A binder for this site must cover exposed aromatic rings and a glycine-rich loop while accommodating the acidic and basic side chains around them. The target is a pullulanase carbohydrate-binding module 41 domain-containing protein from Pseudomonadota, and the binder is a 65-residue minibinder that meets it with two helices.

Target sequence: MTEFRSSLKFAVAAALAAGALGAQAQTATINYNRCDSTYDGWGAHLWKDGGIPVTGVEWQKPLQPSGKNDFGVFWTIKLDEFTKGRVNYIIHKGDSKEQGGRDMAFDGSATKEIWVNSGDRKIYTSLDDARKAREAKPCS

Starting binder: QQEFEFGDSLFFKAQYRYRQARKNPGNFTPQQIAAAERRYRELRAMYKEYERRRDEEDEYYNQQQ

Co-folded model of the target and the binder:
């Protein structure tokens, strides 16, 4: 019986999985609404547990919104630097901070999308809940 | 009870200054670099305790769901 035991050493699989890792596979989204619909200067400071910096984000240079939607603006956050997917954040413009200035956090591996209404300290985990909360305390 | 007015933003501002001092040391004296490091380390220690308290509050809130 001729068996090529050593031929298993040559089973170098050229597995070309180029592009198998889509940019969207490991992200979370923060959605943010302001009554005045003005977002200039509002950014998201992000950091890892222990106050450790995230690449490209500093207090003086917070992450700019990734885009706009019907709710307001949103940030798409790559989770690759975050320990166990936990995102620490503050939405702020200079020294003006949302959510009472509290250091906010959510588990981006379990909760992929959150909604924040300006002036409201809560994190909403559905668009419907965020809109109901705004309806209950309308913009003046 | 006092919100850390500029407490956590003070930490992040000190972090920025220290990182700038390390990144561009020619713009700082050795004494400025050392002072920026000391300030950052001091505020980081305070921030770790603040973060621990925040985590305890979040865990309490989640238990009431």
């Amino acid at each position: 019986m001729t068996e090529f035991r050593s031929s298993l050493k040559f089973a170098v699989a050229a597995a070309l999985a180029a592009g198998a890792l889509g940019a969207q596979a490991q992200t979370a989204t923060i959605n943010y609404n302001r009554c005045d619909s003005t977002y200039d200067g509002w950014g998201a400071h992000l950091w890892k547990d222990g106050g450790i910096p995230v690449t490209g984000v500093e207090w003086q240079k917070p992450l700019q919104p990734s885009g706009k939607n019907d709710f307001g603006v949103f940030w798409t956050i790559k989770l690759d630097e975050f320990t166990k997917g936990r995102v620490n954040y503050i939405i702020h413009k200079g020294d003006s901070k949302e959510q009472g200035g509290r250091d906010m956090a959510f588990d981006g591996s379990a909760t992929k999308e959150i909604w924040v209404n300006s002036g409201d300290r809560k994190i909403y985990t559905s668009l419907d809940d965020a809109r109901k909360a705004r309806e209950a305390k309308p913009c003046s | 009870q006092q919100e850390f007015e500029f407490g956590d933003s003070l930490f992040f501002k000190a972090q920025y200054r220290y990182r700038q001092a390390r990144k561009n040391p020619g713009n700082f004296t050795p004494q400025q670099i050392a002072a920026a490091e000391r300030r950052y380390r001091e505020l980081r220690a305070m921030y770790k305790e603040y973060e621990r308290r925040r985590d305890e509050e979040d865990e309490y809130y989640n238990q009431q769901q």

Every structure, gain, loss and neutral result here is a computational estimate rather than a measurement. Each trial makes swaps in the template, the best binder so far, and is judged against it; swaps carry forward only where stated.

## Trial 1: E3N, F12Y, E51K

Binder Glu3 has no stable partner, Phe12 rests against target His45, Trp47 and Trp59, and Glu51 hydrogen-bonds to the target's Gly50 backbone beside Asp49. The predicted outcome of swapping all three is a large loss. No reliable pose emerges, so the cause cannot be assigned.

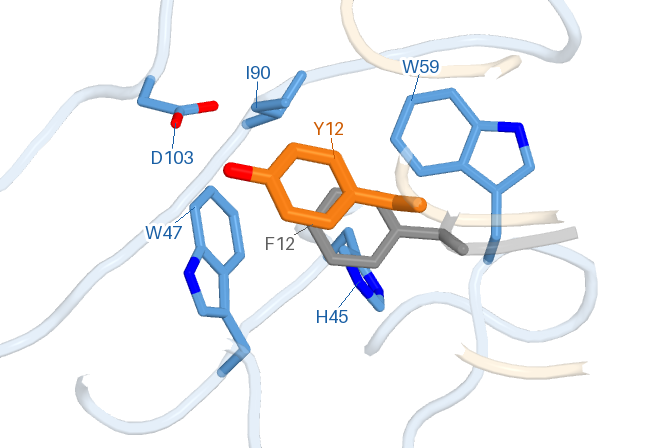
F12Y among target His45, Trp47 and Trp59, with the old side chain gray, the new one orange and target residues blue. The close-ups each come from a single predicted structure, whose polar contacts are dashed; the discussion ignores those that don't recur across predictions.

## Trial 2: Q20H

Binder Gln20 only grazes target Glu58. Computed affinity following Q20H turns out essentially unchanged. Histidine finds no lasting partner, suggesting that the original contact matters little.

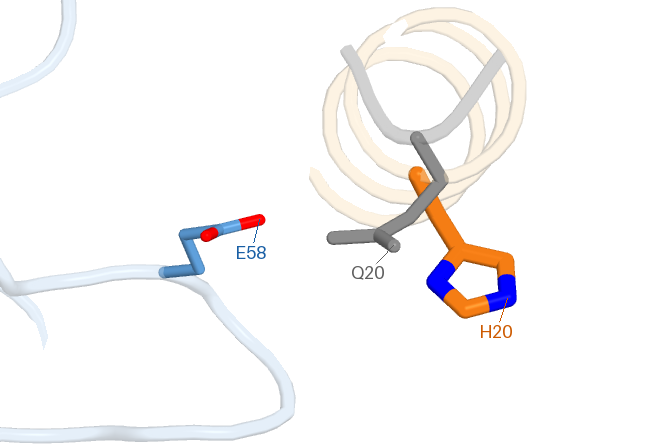
Q20H near target Glu58.

## Trial 3: D8S, R22K, E57L

Binder Asp8 pairs with target Lys97 but presses against the similarly charged Asp103. Binder Arg22 has no regular contact, while Glu57 pairs with target Arg102. Together, the swaps appear strongly beneficial to predicted binding, and all three enter the template.

Ser8 now hydrogen-bonds to target Asp103, while binder Tyr47 loses its bond to that residue. Neither Lys22 nor Leu57 engages the target. Relief of charge repulsion plausibly outweighs the lost salt bridges, although D8S is not tested alone.

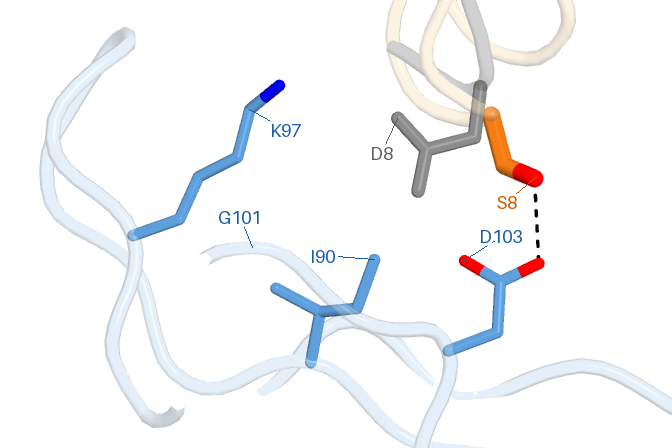
D8S beside target Lys97 and Asp103.

## Trial 4: Y16M, Y50N, R54Y

Binder Tyr16 lies against target Glu58 and Gln60. Binder Tyr50 and Arg54 both touch target Asp103, and the arginine also hydrogen-bonds to target Asn88. In the model, this variant performs far worse than the template. It cannot be placed with confidence, perhaps because both helices lose packing at once.

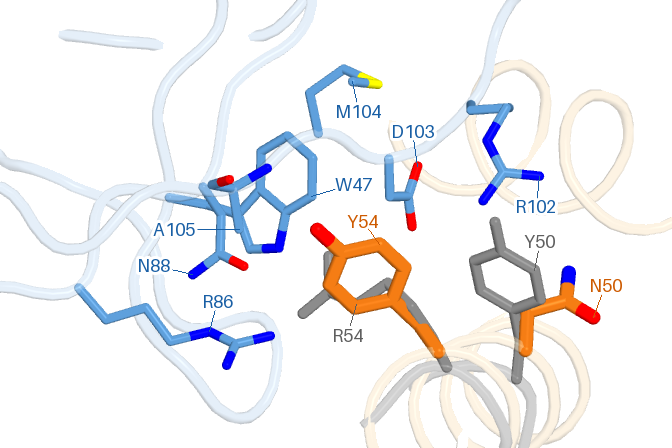
R54Y and Y50N overlaid on the earlier pose, near target Asn88 and Asp103.

## Trial 5: R19N, Y47I, R54Q

Besides Arg54, these swaps replace binder Arg19, which leans on target Pro53, and Tyr47, which hydrogen-bonds to target Trp47 and covers it, Gly50 and Gly51. For this variant, modelled binding deteriorates sharply. No dependable pose results; losing the tyrosine's ring and hydroxyl is one possible cause.

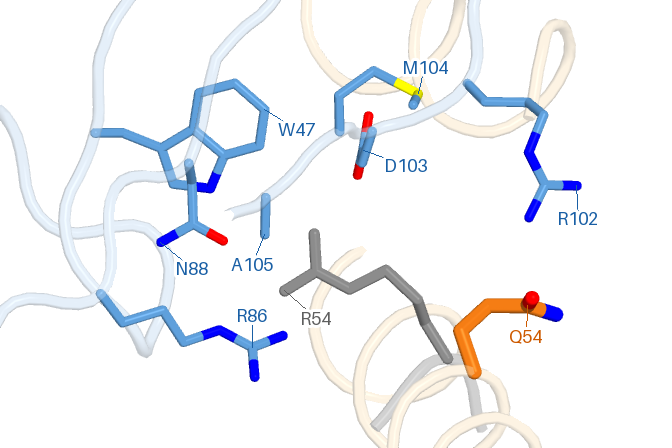
R54Q overlaid on the earlier pose, near target Arg86, Asn88 and Asp103.

## Trial 6: R54L

Binder Arg54 contacts target Asn88 and Asp103 but sits near another positive charge, target Arg86. For R54L alone, the computed call is no real difference. Leucine merely brushes Asp103, so reduced repulsion may offset the lost hydrogen bond. Losing arginine therefore seems insufficient to explain the preceding two results.

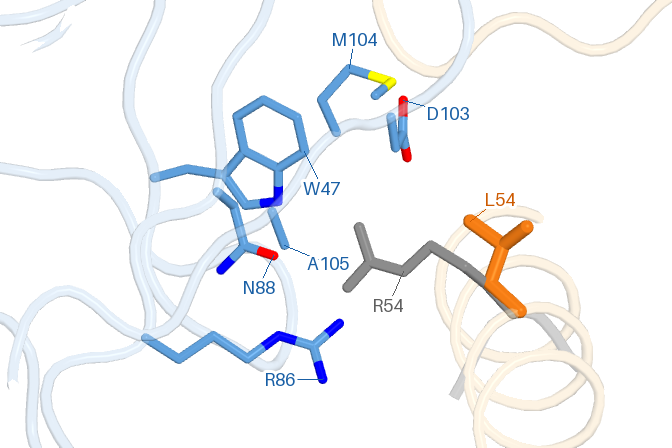
R54L beside target Arg86, Asn88 and Asp103.

## Trial 7: F12T

F12T removes the binder ring that meets target His45, Trp47 and Trp59. Relative to the template, the predicted outcome is a heavy loss. The variant has no convincing pose, probably because threonine is too small and polar to cover this aromatic surface.

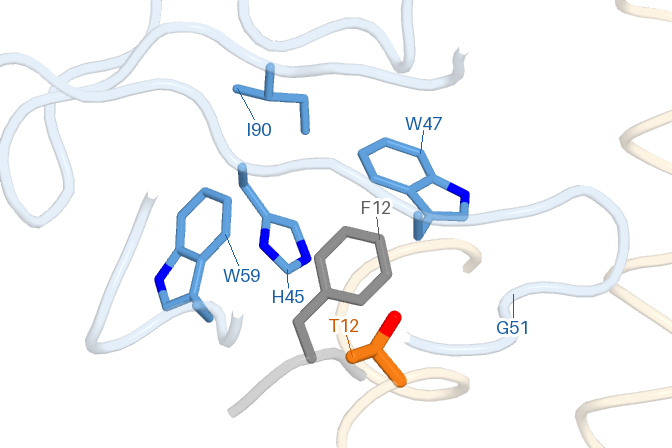
F12T among target His45, Trp47 and Trp59.

## Trial 8: L57E

Binder Leu57 makes no sustained contact, and L57E restores the starting residue. Predicted affinity turns out higher, and the swap joins the template. Glu57 regains its salt bridge with target Arg102, the likely source of the gain. Trial 3 thus appears to succeed despite E57L.

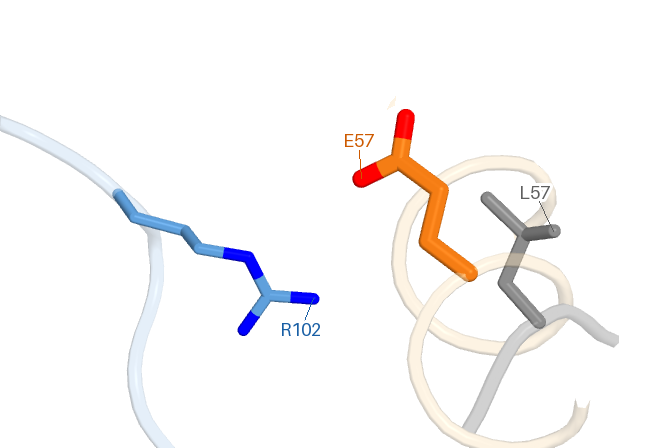
L57E beside target Arg102.

## Trial 9: F4Y

Binder Phe4 occupies a loop with no persistent target contact. F4Y appears inconsequential for modelled binding. Although binder Glu51 now touches target Asp49, Tyr4 remains unengaged, consistent with a position outside the interface.

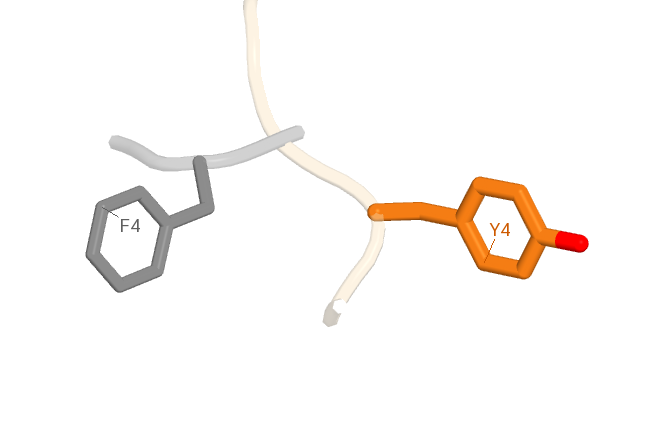
F4Y with the old binder overlaid on the new pose and no target residue close enough to draw.

## Trial 10: Q15Y

Binder Gln15 hydrogen-bonds to the target's Gly51 backbone and rests on Pro53. The Q15Y variant is predicted to perform worse than the template. Tyrosine keeps the proline contact but loses the bond, and binder Arg19 no longer reaches Pro53. The slimmer amide probably fits this loop better.

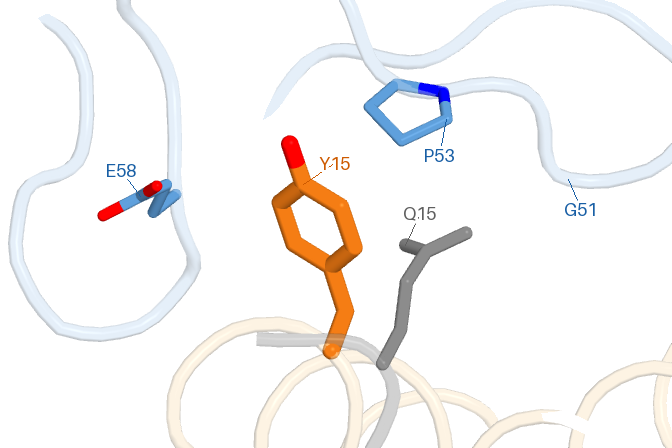
Q15Y beside target Gly51 and Pro53.

## Trial 11: K13I

Binder Lys13 lies along target Trp59 and forms a salt bridge with Asp95. For K13I, binding is expected to persist roughly unchanged. Isoleucine retains only the tryptophan contact, suggesting that nonpolar packing can suffice here.

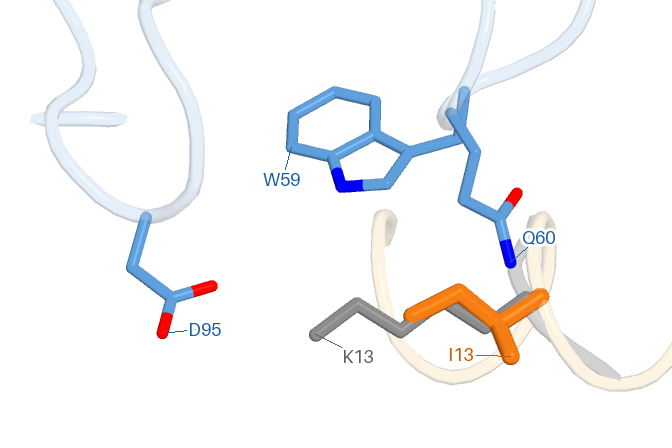
K13I beside target Trp59 and Asp95.

## Trial 12: F11Y, R19Y, E51Q

Binder Phe11 touches target Gly51, Arg19 meets target Pro53 and pairs with Glu58, and Glu51 bonds to the target's Gly50 backbone. For the combined swaps, the computed call is weaker binding.

Tyr11 adds a hydrogen bond to the Gly51 backbone, and Gln51 keeps its bond while shedding the repulsion from target Asp49. Tyr19 stays on Pro53 without the salt bridge, a plausible but unisolated cause of the decline.

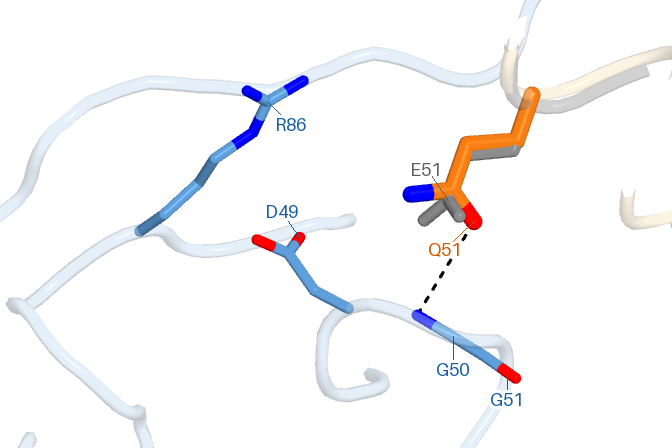
E51Q near target Asp49, Gly50 and Gly51.

## Trial 13: F12Y

F12Y, now alone, adds a hydroxyl to the binder ring facing target His45, Trp47 and Trp59. The predicted outcome against the template is a large loss. Tyr12 keeps those partners and hydrogen-bonds to target Asp103, while binder Arg54 gains a backbone hydrogen bond with target Arg102. However, binder Tyr47 loses its packing against target Trp47. The cost of burying a hydroxyl and disturbing neighbours may exceed what the new bonds return.

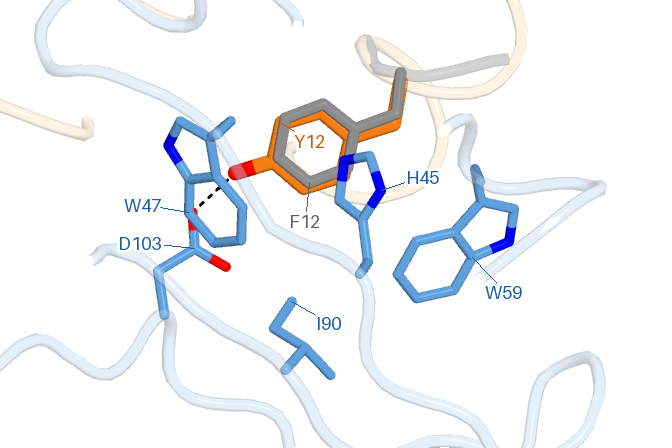
F12Y among target His45, Trp47, Trp59 and Asp103.

## Trial 14: F12R, Y47W, D55N

Binder Phe12 and Tyr47 both contact target Trp47, while Asp55 pairs with target Arg86. Computed affinity following these swaps turns out far lower. No trustworthy pose is available, but placing a charge at position 12 is a likely contributor, given its sensitivity to other swaps.

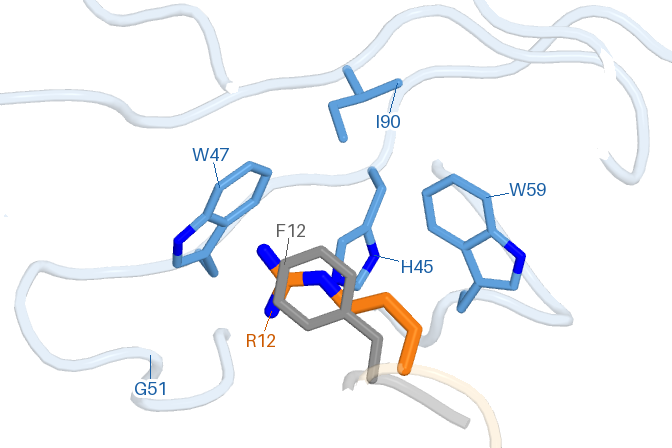
F12R overlaid on the earlier pose, among target His45, Trp47 and Trp59.

## Trial 15: K13N

K13N puts a short amide where binder lysine meets target Trp59 and Asp95. It appears severely detrimental to predicted binding. Asn13 hydrogen-bonds to target Gln60 but loses both original contacts. Since isoleucine does without the salt bridge, uncovering Trp59 is the likelier cause.

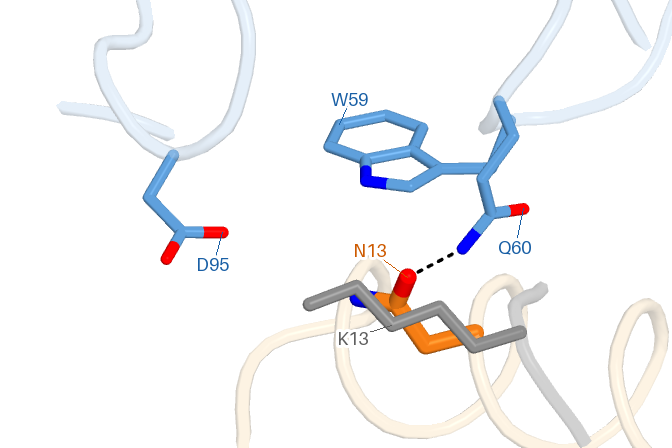
K13N beside target Trp59, Gln60 and Asp95.

## Trial 16: S9Y, R19K, D55E

Binder Ser9 touches target Trp59 and hydrogen-bonds to Lys97; Arg19 engages target Pro53 and Glu58; Asp55 pairs with target Arg86. In the model, this variant performs worse than the template.

Tyr9 touches both partners without the hydrogen bond, and Lys19 keeps only its salt bridge. Glu55 leaves Arg86 and approaches the target's acidic Asp49, while binder Asp58 loses its bridge to target Arg102. Any of these changes could contribute.

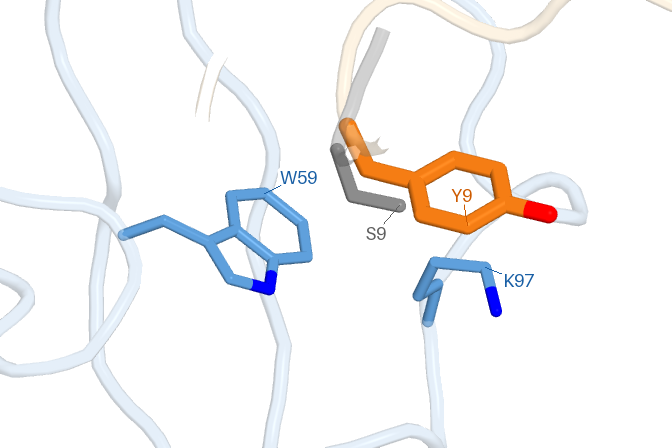
S9Y beside target Trp59 and Lys97.

## Trial 17: F12R, E51F, R54M

Binder Phe12 covers the target's aromatic cluster, Glu51 bonds to target Gly50, and Arg54 to target Asn88 and the Asp103 backbone. With all three swapped, binding is expected to deteriorate greatly. The pose is unresolved; F12R is again suspect, though its share cannot be separated.

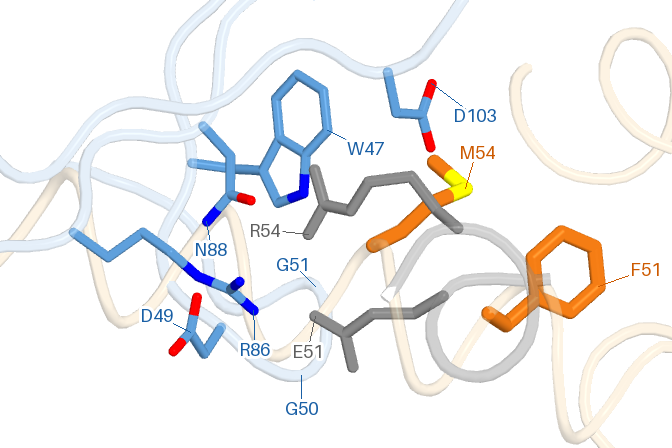
R54M and E51F overlaid on the earlier pose, near target Gly50, Asn88 and Asp103.

## What the predictions favor

The best design is the template from trial 8, which differs from the start by D8S and R22K and is predicted to bind far better.

Final binder: QQEFEFGSSLFFKAQYRYRQAKKNPGNFTPQQIAAAERRYRELRAMYKEYERRRDEEDEYYNQQQ

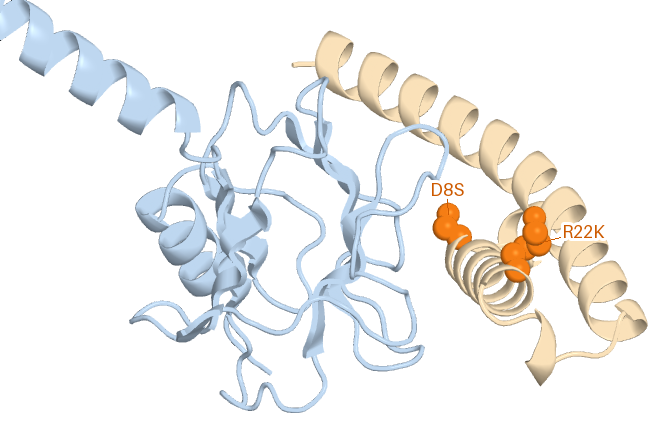
The final complex, with the target pale blue, the binder pale orange and side chains that differ from the start as orange spheres.

On the binder's first helix, the predictions favor phenylalanine at 12 against target His45, Trp47 and Trp59, and lysine or isoleucine at 13 to cover Trp59. Glutamine at 15 suits the target's Gly51 backbone. On the second helix, glutamate at 57 pairs usefully with target Arg102, while position 54 tolerates leucine.

Combined swaps give more tentative support to binder Ser8 beside target Asp103, Arg19 across target Pro53 and Glu58, Tyr47 against target Trp47, and Asp55 opposite target Arg86. The changes to avoid are polar or charged replacements at 12, even tyrosine, a short polar residue at 13, a bulky ring at 15, and probably an acid at 8.